Mutating a nanobody against a Mycobacterium cullin

The site on this target, a Mycobacterium protein annotated as cullin, poses a mixed chemical problem. Its strands expose backbone groups that need hydrogen-bond partners, and its nonpolar side chains lie among both acids and arginines. A binder has to cover the nonpolar surface while making up for the water it strips from the polar groups.

Target sequence: MRALLPFADGRAESAMESEARLVMIDRGLPLPELQHPIVGRDGELWRVDFAWPTTRLAAEYESIDWHVGREAMLRDKTRWAKIQELGWTIIPIVVDDVRREPDRLADRIATHLNRPRLAS

Starting nanobody: QVQLVESGGGLVQAGGSLTLSCVASGRTDSIYAMGWFRQAPGKEREFVAAISWSGGSTNYADSVKGRFTISRDDAKNTVYLQMNSLKPEETAVYYCAAWNLSRGGRYLGGPSYWGQGTQVTVSS

Backbone model:
């Protein structure tokens, strides 16, 4: 697969990520860090769409593409598990969250930002 | 296509400080992040700190938070690791590393480029 296809997919995901970021701005949430690195003990680097590192909260746009292969789905679930093992909370954002229920999305993010950390 | 050169290692007494530097050259426009690893005698190499090239987001191993600070100078393609309150168990070879942006996606894996390493020795 040539670089054009990943770039085209990245542009579509970037548009939805931009819309989600605007929801956060419009509703007065603290601005997240974009494309934030989370690095495991062995040096593996995971990049998350949105991060609030002080609270170890991350959020990611999740495309609901039924054409996604089994291997890619398993990699995503493994990635989320690894991120959570590093002490992060990671929440999904889907298109309906952004376009149909933006106030609920903002409330969900705000709730996680105010949640006490268990291990703090 | 990217070369990393470390400097600043040496001998320091426990509780002391050192600053490590790493200069990147070559195709540095392909770098997403740079960082530091260390390998103590008889142990596996472990992550210490990283900083993303865009936005300057930082990540630290829990064992060094509050004592080590990673920073960068974009004009010089250089990252720094300020190490304060050093402990004897931090004696190690410290390696500069870089992750390539062109890997894309949400999983970049391990570093694409490594420096030669610089020795840090913390005497008790």
């Amino acid at each position: 697969m040539r670089a054009l296809l990943p770039f085209a997919d990245g542009r579509a995901e970037s548009a939805m990520e931009s819309e989600a970021r605007l929801v956060m701005i419009d509703r007065g949430l603290p601005l997240p860090e974009l494309q934030h690195p989370i690095v495991g003990r062995d040096g593996e680097l995971w990049r998350v769409d949105f991060a609030w590192p002080t609270t170890r909260l991350a959020a990611e746009y999740e495309s609901i593409d039924w054409h996604v292969g089994r291997e890619a789905m398993l990699r995503d679930k493994t990635r989320w598990a690894k991120i959570q093992e590093l002490g992060w909370t990671i929440i999904p954002i889907v298109v309906d969250d952004v376009r149909r229920e933006p106030d609920r999305l903002a409330d969900r993010i705000a709730t996680h930002l105010n949640r006490p950390r268990l291990a703090s | 296509q990217v070369q990393l050169v470390e400097s600043g290692g040496g001998l320091v007494q426990a509780g002391g400080s050192l600053t490590l530097s790493c200069v990147a050259s070559g195709r540095t426009d392909s770098i997403y992040a740079m960082g530091w690893f260390r390998q103590a005698p008889g142990k596996e190499r472990e992550f210490v700190a990283a900083i993303s090239w865009s936005g300057g987001s930082t990540n630290y191993a829990d064992s060094v938070k509050g004592r080590f600070t990673i920073s960068r100078d974009d004009a010089k393609n250089t990252v720094y690791l300020q190490m304060n309150s050093l402990k004897p168990e931090e004696t190690a070879v410290y390696y500069c590393a870089a992750w390539n942006l062109s890997r894309g996606g949400r999983y970049l894996g391990g570093p694409s480029y490594w420096g030669q390493g610089t020795q840090v020795t913390v005497s008790s």

Numbering is sequential along each chain and follows no antibody scheme. All structures and mutation effects here come from computational prediction, not measurement. Each trial is built on and compared with the baseline, the best design so far.

Trial 1 makes S54P in the binder's CDR2, where the serine has no steady contact with the target. Predicted binding is about the same, so the baseline stays. The pose shifts, and the proline backbone hydrogen-bonds to target H36. Binder A50, S52 and T58 gain contacts while Y32 loses its own, so the changes may cancel.

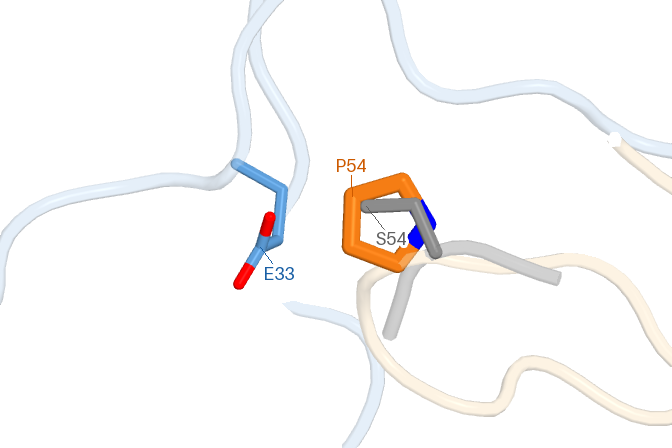
S54P near target E33, with the old binder laid onto the new pose, the old side chain gray, the new one orange and the target blue. Here and below, any dashes link polar atoms that lie close in one sampled model; some don't hold up in repeat predictions, and the text doesn't count them.

Trial 2 combines S57R in CDR2 with L101N and G104Y in CDR3. S57 hydrogen-bonds to target E33 and rests against H36 and P37, L101 grazes target R47, and G104 has no lasting partner. The set is computed to be neutral and is dropped. The arginine keeps the P37 contact and hydrogen-bonds to the backbone of target L34, plausibly an even exchange. Neither CDR3 mutation adds a contact.

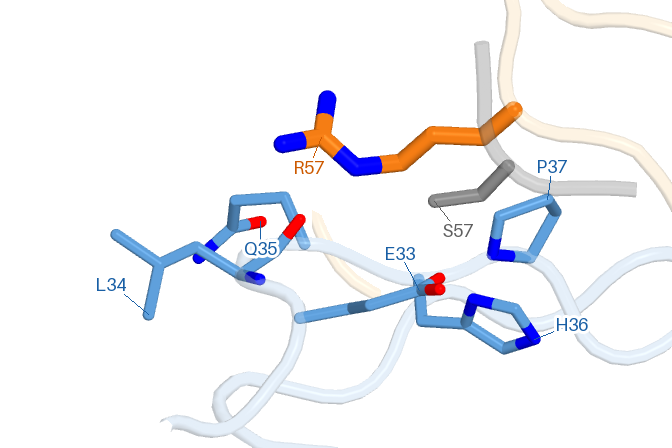
S57R beside target residues E33 through P37.

Trial 3 makes Y32W in CDR1. The tyrosine hydrogen-bonds to the backbone of target Q35 and lies against L45 and R47. The variant is predicted to bind about as well and is not kept. Tryptophan touches target Q35, P37, L45 and R47, and binder S57 gains a hydrogen bond to target H36. These gains may only offset the lost bond to Q35.

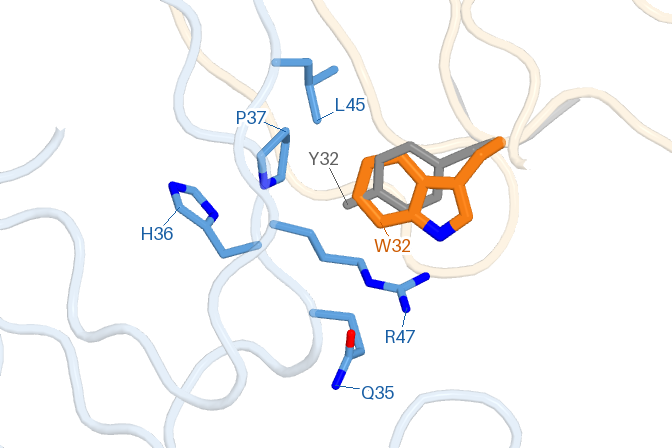
Y32W among target Q35, P37, L45 and R47.

Trial 4 combines Y32Q, S52N and R106K. Y32 contacts target Q35, L45 and R47, and S52 in CDR2 brushes target P37. R106 in CDR3 forms salt bridges with target D49, E60 and E62, hydrogen-bonds to the backbones of R47 and Y61, and lies against the like-charged R79. Predicted binding is weaker, and the baseline stays. The variant cannot be placed reliably on the target. Lysine probably cannot reproduce the network made by arginine's broad guanidinium group, but the trial does not separate the mutations.

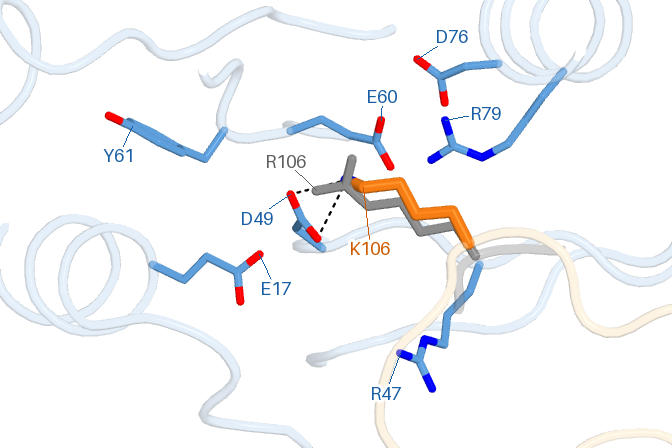
R106K with target R47, D49, E60, Y61 and R79.

Trial 5 makes G105P in CDR3, where the glycine backbone hydrogen-bonds to target R47. The mutation is computed to be strongly unfavorable and is discarded. No dependable pose emerges. Proline restricts backbone angles and has no amide hydrogen, so it may distort the loop right beside binder R106.

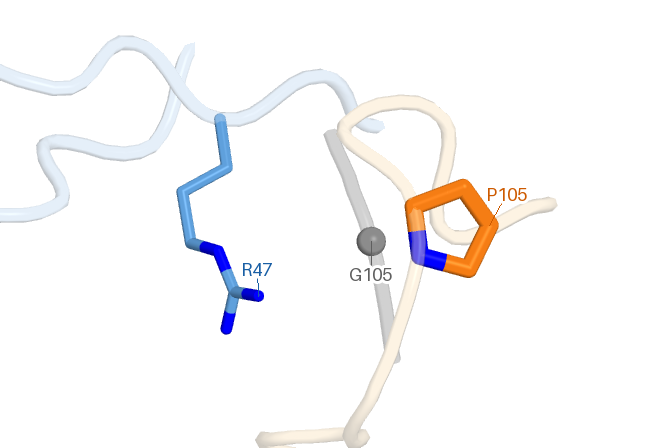
G105P next to target R47.

Trial 6 makes A33D in CDR1, where the alanine only skims target L45. Predicted binding is stronger, and A33D enters the baseline. The aspartate sits against L45 and forms a salt bridge with target R47, the likely source of the gain. Binder Y32 loses its contacts, while A50, S57 and T58 gain interactions with target P37, H36 and E33, respectively.

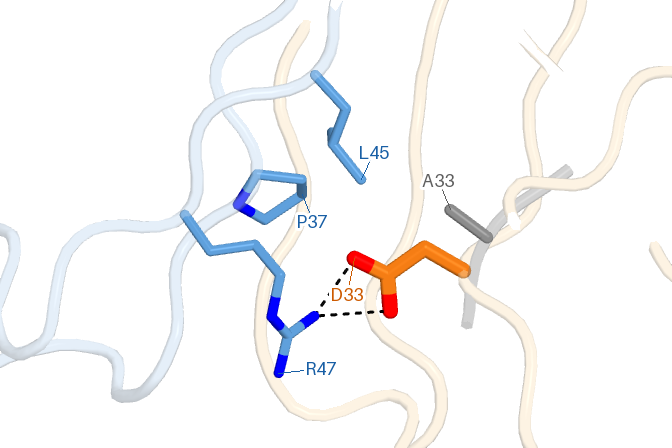
A33D with target P37, L45 and R47.

Trial 7 makes Y107N in CDR3, where the tyrosine lies against target E44 and W46. Predicted binding is essentially unchanged, and the baseline keeps its tyrosine. Asparagine gives up E44 but still touches W46 and adds a hydrogen bond to it, which may compensate for the missing ring.

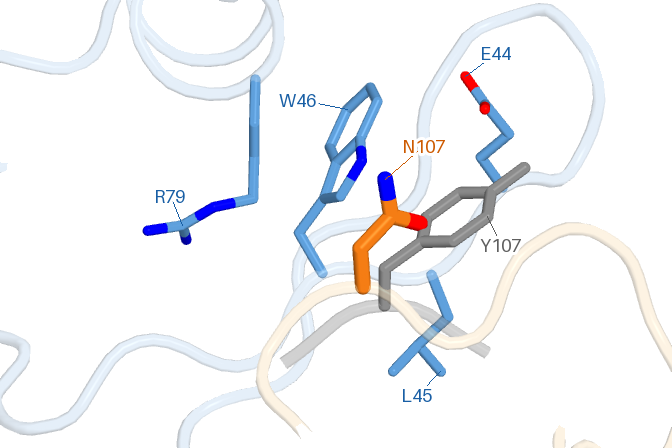
Y107N with target E44, L45, W46 and R79.

Trial 8 makes G55Y in CDR2, at a glycine with no consistent target contact. The mutation is computed to be neutral, so the baseline is unchanged. The ring reaches target L34 and Q35, and binder S52 settles against target P37. Binder T58 loses its backbone hydrogen bond to target E33, perhaps balancing the added surface.

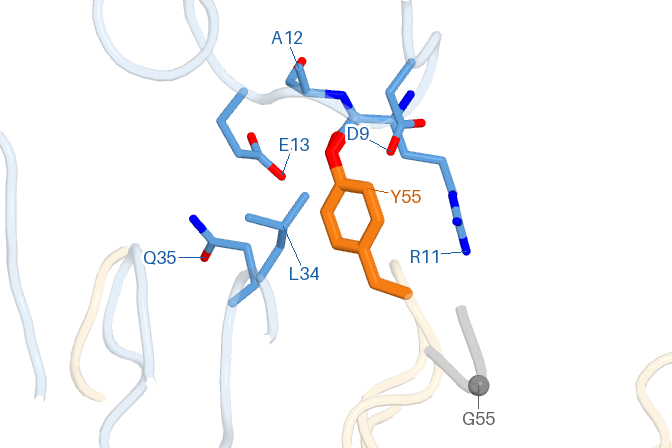
G55Y near target R11, L34 and Q35, with the old binder laid onto the new pose.

Trial 9 combines S54P, G55Y and Y107N. In the baseline, S54 and G55 have no steady partners, and Y107 touches target E44 and W46. This variant is predicted to bind better, and all three mutations join A33D in the baseline. Y55 meets target L34 and Q35, N107 stays against W46, and P54 makes no lasting contact. Binder S52 now touches target P37 and hydrogen-bonds to the Q35 backbone, and the backbone of binder W53 bonds to target R47, though T58 again loses E33. Each mutation was neutral alone, S54P on an earlier baseline, so none can take the credit. Together they may seat CDR2 more snugly.

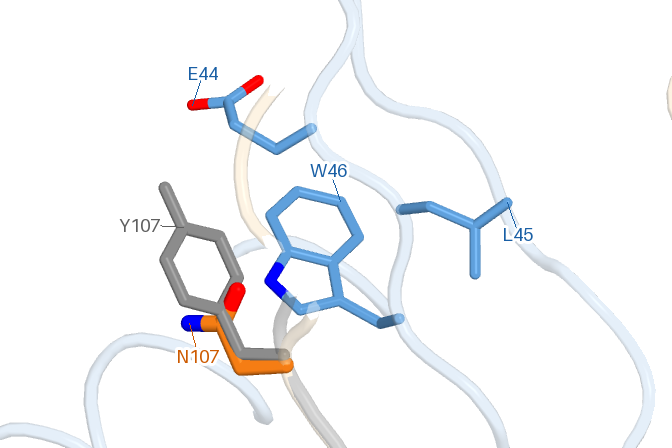
Y107N beside target E44, L45 and W46.

Trial 10 makes S57D, at a serine that touches and hydrogen-bonds to target E33 and H36. Predicted binding is much weaker, and the mutation is rejected. The variant has no trustworthy pose, but repulsion between the new carboxylate and E33 is a reasonable inference. That would fit the tolerance of the larger, positive arginine in trial 2.

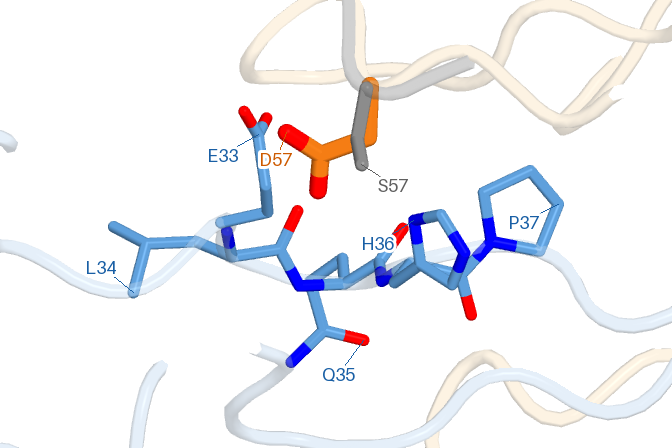
S57D beside target E33 through P37, with the variant laid onto the earlier design's pose.

Trial 11 makes G110K in CDR3, where the glycine lightly brushes target G43 and E44. The mutation is computed to be favorable and is carried into the baseline. The lysine lies against target D42. No salt bridge appears, but a long, positive side chain plausibly suits a turn bearing the acidic D42 and E44.

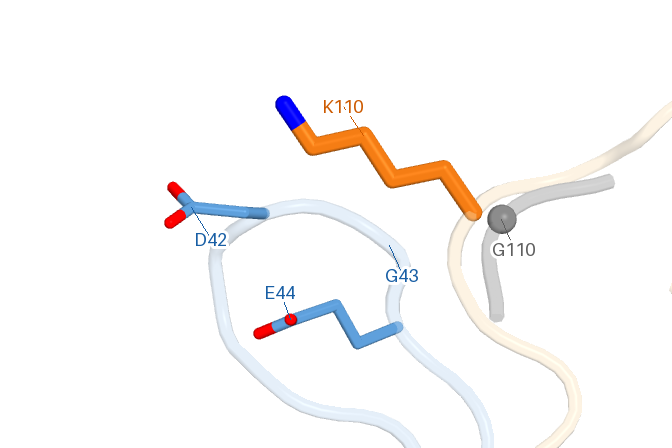
G110K with target D42, G43 and E44.

Trial 12 makes S52L. The serine hydrogen-bonds to the backbone of target Q35 and rests on P37. The variant is predicted to bind far worse and is dropped. Leucine touches target P37, L45 and R47, but its side chain cannot bond to Q35. Binder A50 loses P37, W53 loses its bond to R47, and S57 trades its bond to target H36 for one to the L34 backbone. The added bulk probably unseats the surrounding loop.

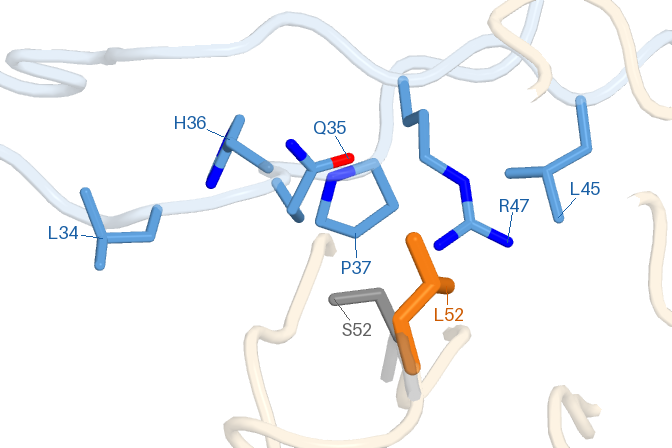
S52L among target Q35, P37, L45 and R47.

Trial 13 combines D29F, S57D and G105T. D29 in CDR1 has no regular partner, S57 hydrogen-bonds to target E33 and H36, and the G105 backbone bonds to target R47. The set is computed to be strongly unfavorable, and the baseline holds. F29 finds no steady contact, and T105 only grazes R47. D57 forms a salt bridge with target R11 but sits close to the like-charged E33, and binder A50, S52 and Y55 lose contacts. S57D could explain the result, given trial 10, though the lost bond at binder position 105 may contribute.

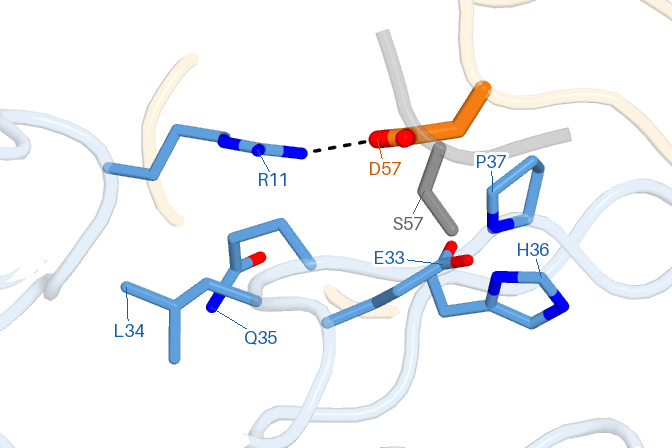
S57D with target R11 and E33 through P37.

Trial 14 makes D29N, removing a CDR1 charge that has no stable contact with the target. Predicted binding stays level, and the aspartate is retained. Asparagine is equally unengaged, which suggests that this charge matters little.

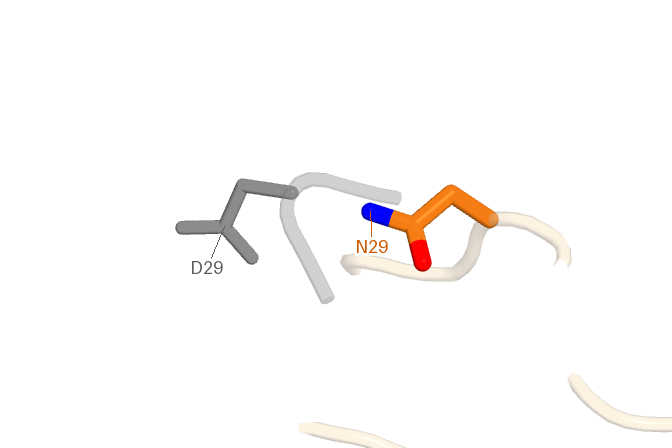
D29N with the old binder laid onto the new pose and no target residue close enough to draw.

Trial 15 makes S30G at the next CDR1 position, which also lacks a steady partner. The variant is predicted to bind about as well as the baseline and is not adopted. Glycine gains no contact, so this stretch probably lies outside the working interface.

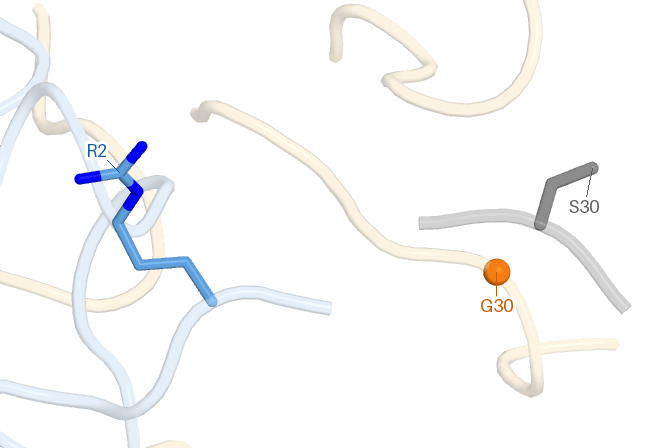
S30G with target R2.

Trial 16 makes A50W in CDR2, where the alanine sits against target P37. Predicted binding is far weaker, and the alanine stays. Tryptophan touches target P37, V39 and L45, and binder K110 gains contact with target E44. However, binder S52 loses Q35 and P37, and W53 loses its bond to R47. As with S52L, a larger side chain seems to win nonpolar contact at the cost of its neighbors' hydrogen bonds.

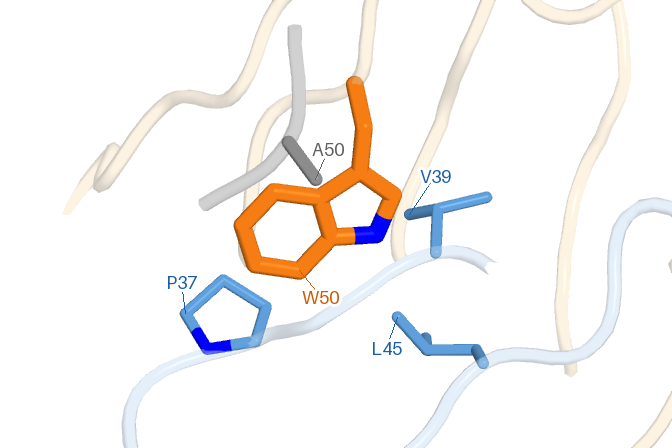
A50W with target P37, V39 and L45.

The best design is the baseline from trial 11, carrying A33D, S54P, G55Y, Y107N and G110K. It is predicted to bind far better than the starting nanobody, and its interface is modelled with confidence.

Final sequence: QVQLVESGGGLVQAGGSLTLSCVASGRTDSIYDMGWFRQAPGKEREFVAAISWPYGSTNYADSVKGRFTISRDDAKNTVYLQMNSLKPEETAVYYCAAWNLSRGGRNLGKPSYWGQGTQVTVSS

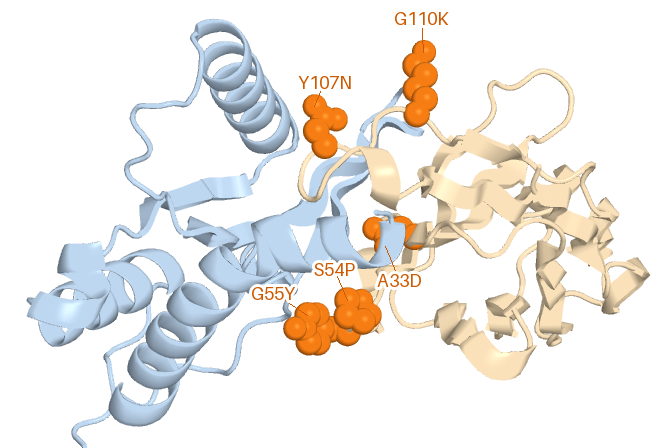
The whole final complex, with the target pale blue, the binder pale orange and the side chains that differ from the start as orange spheres.

The predictions favor a binder whose CDR3 pairs backbone to backbone with the target strand, through R106 to target R47 and through L108 and G109 to target L45. They support keeping arginine at binder position 106 for target D49, E60 and E62, with a flexible glycine at 105. They also favor an acid at 33 facing target R47 and a lysine at 110 beside target D42. Binder F37, F47 and W99 cover target V39, G43 and L45, and binder D62 pairs with target R56, though these positions are untested.

In CDR2, the predictions favor a small residue at 50 and small hydrogen-bonding ones at 52 and 57, fitted along target E33 through P37. Binder P54, Y55 and N107 are favored as a set, while changes at 29 and 30 appear to offer little. The changes to avoid, on these predictions, are bulk at 50 or 52, negative charge at 57 and proline at 105.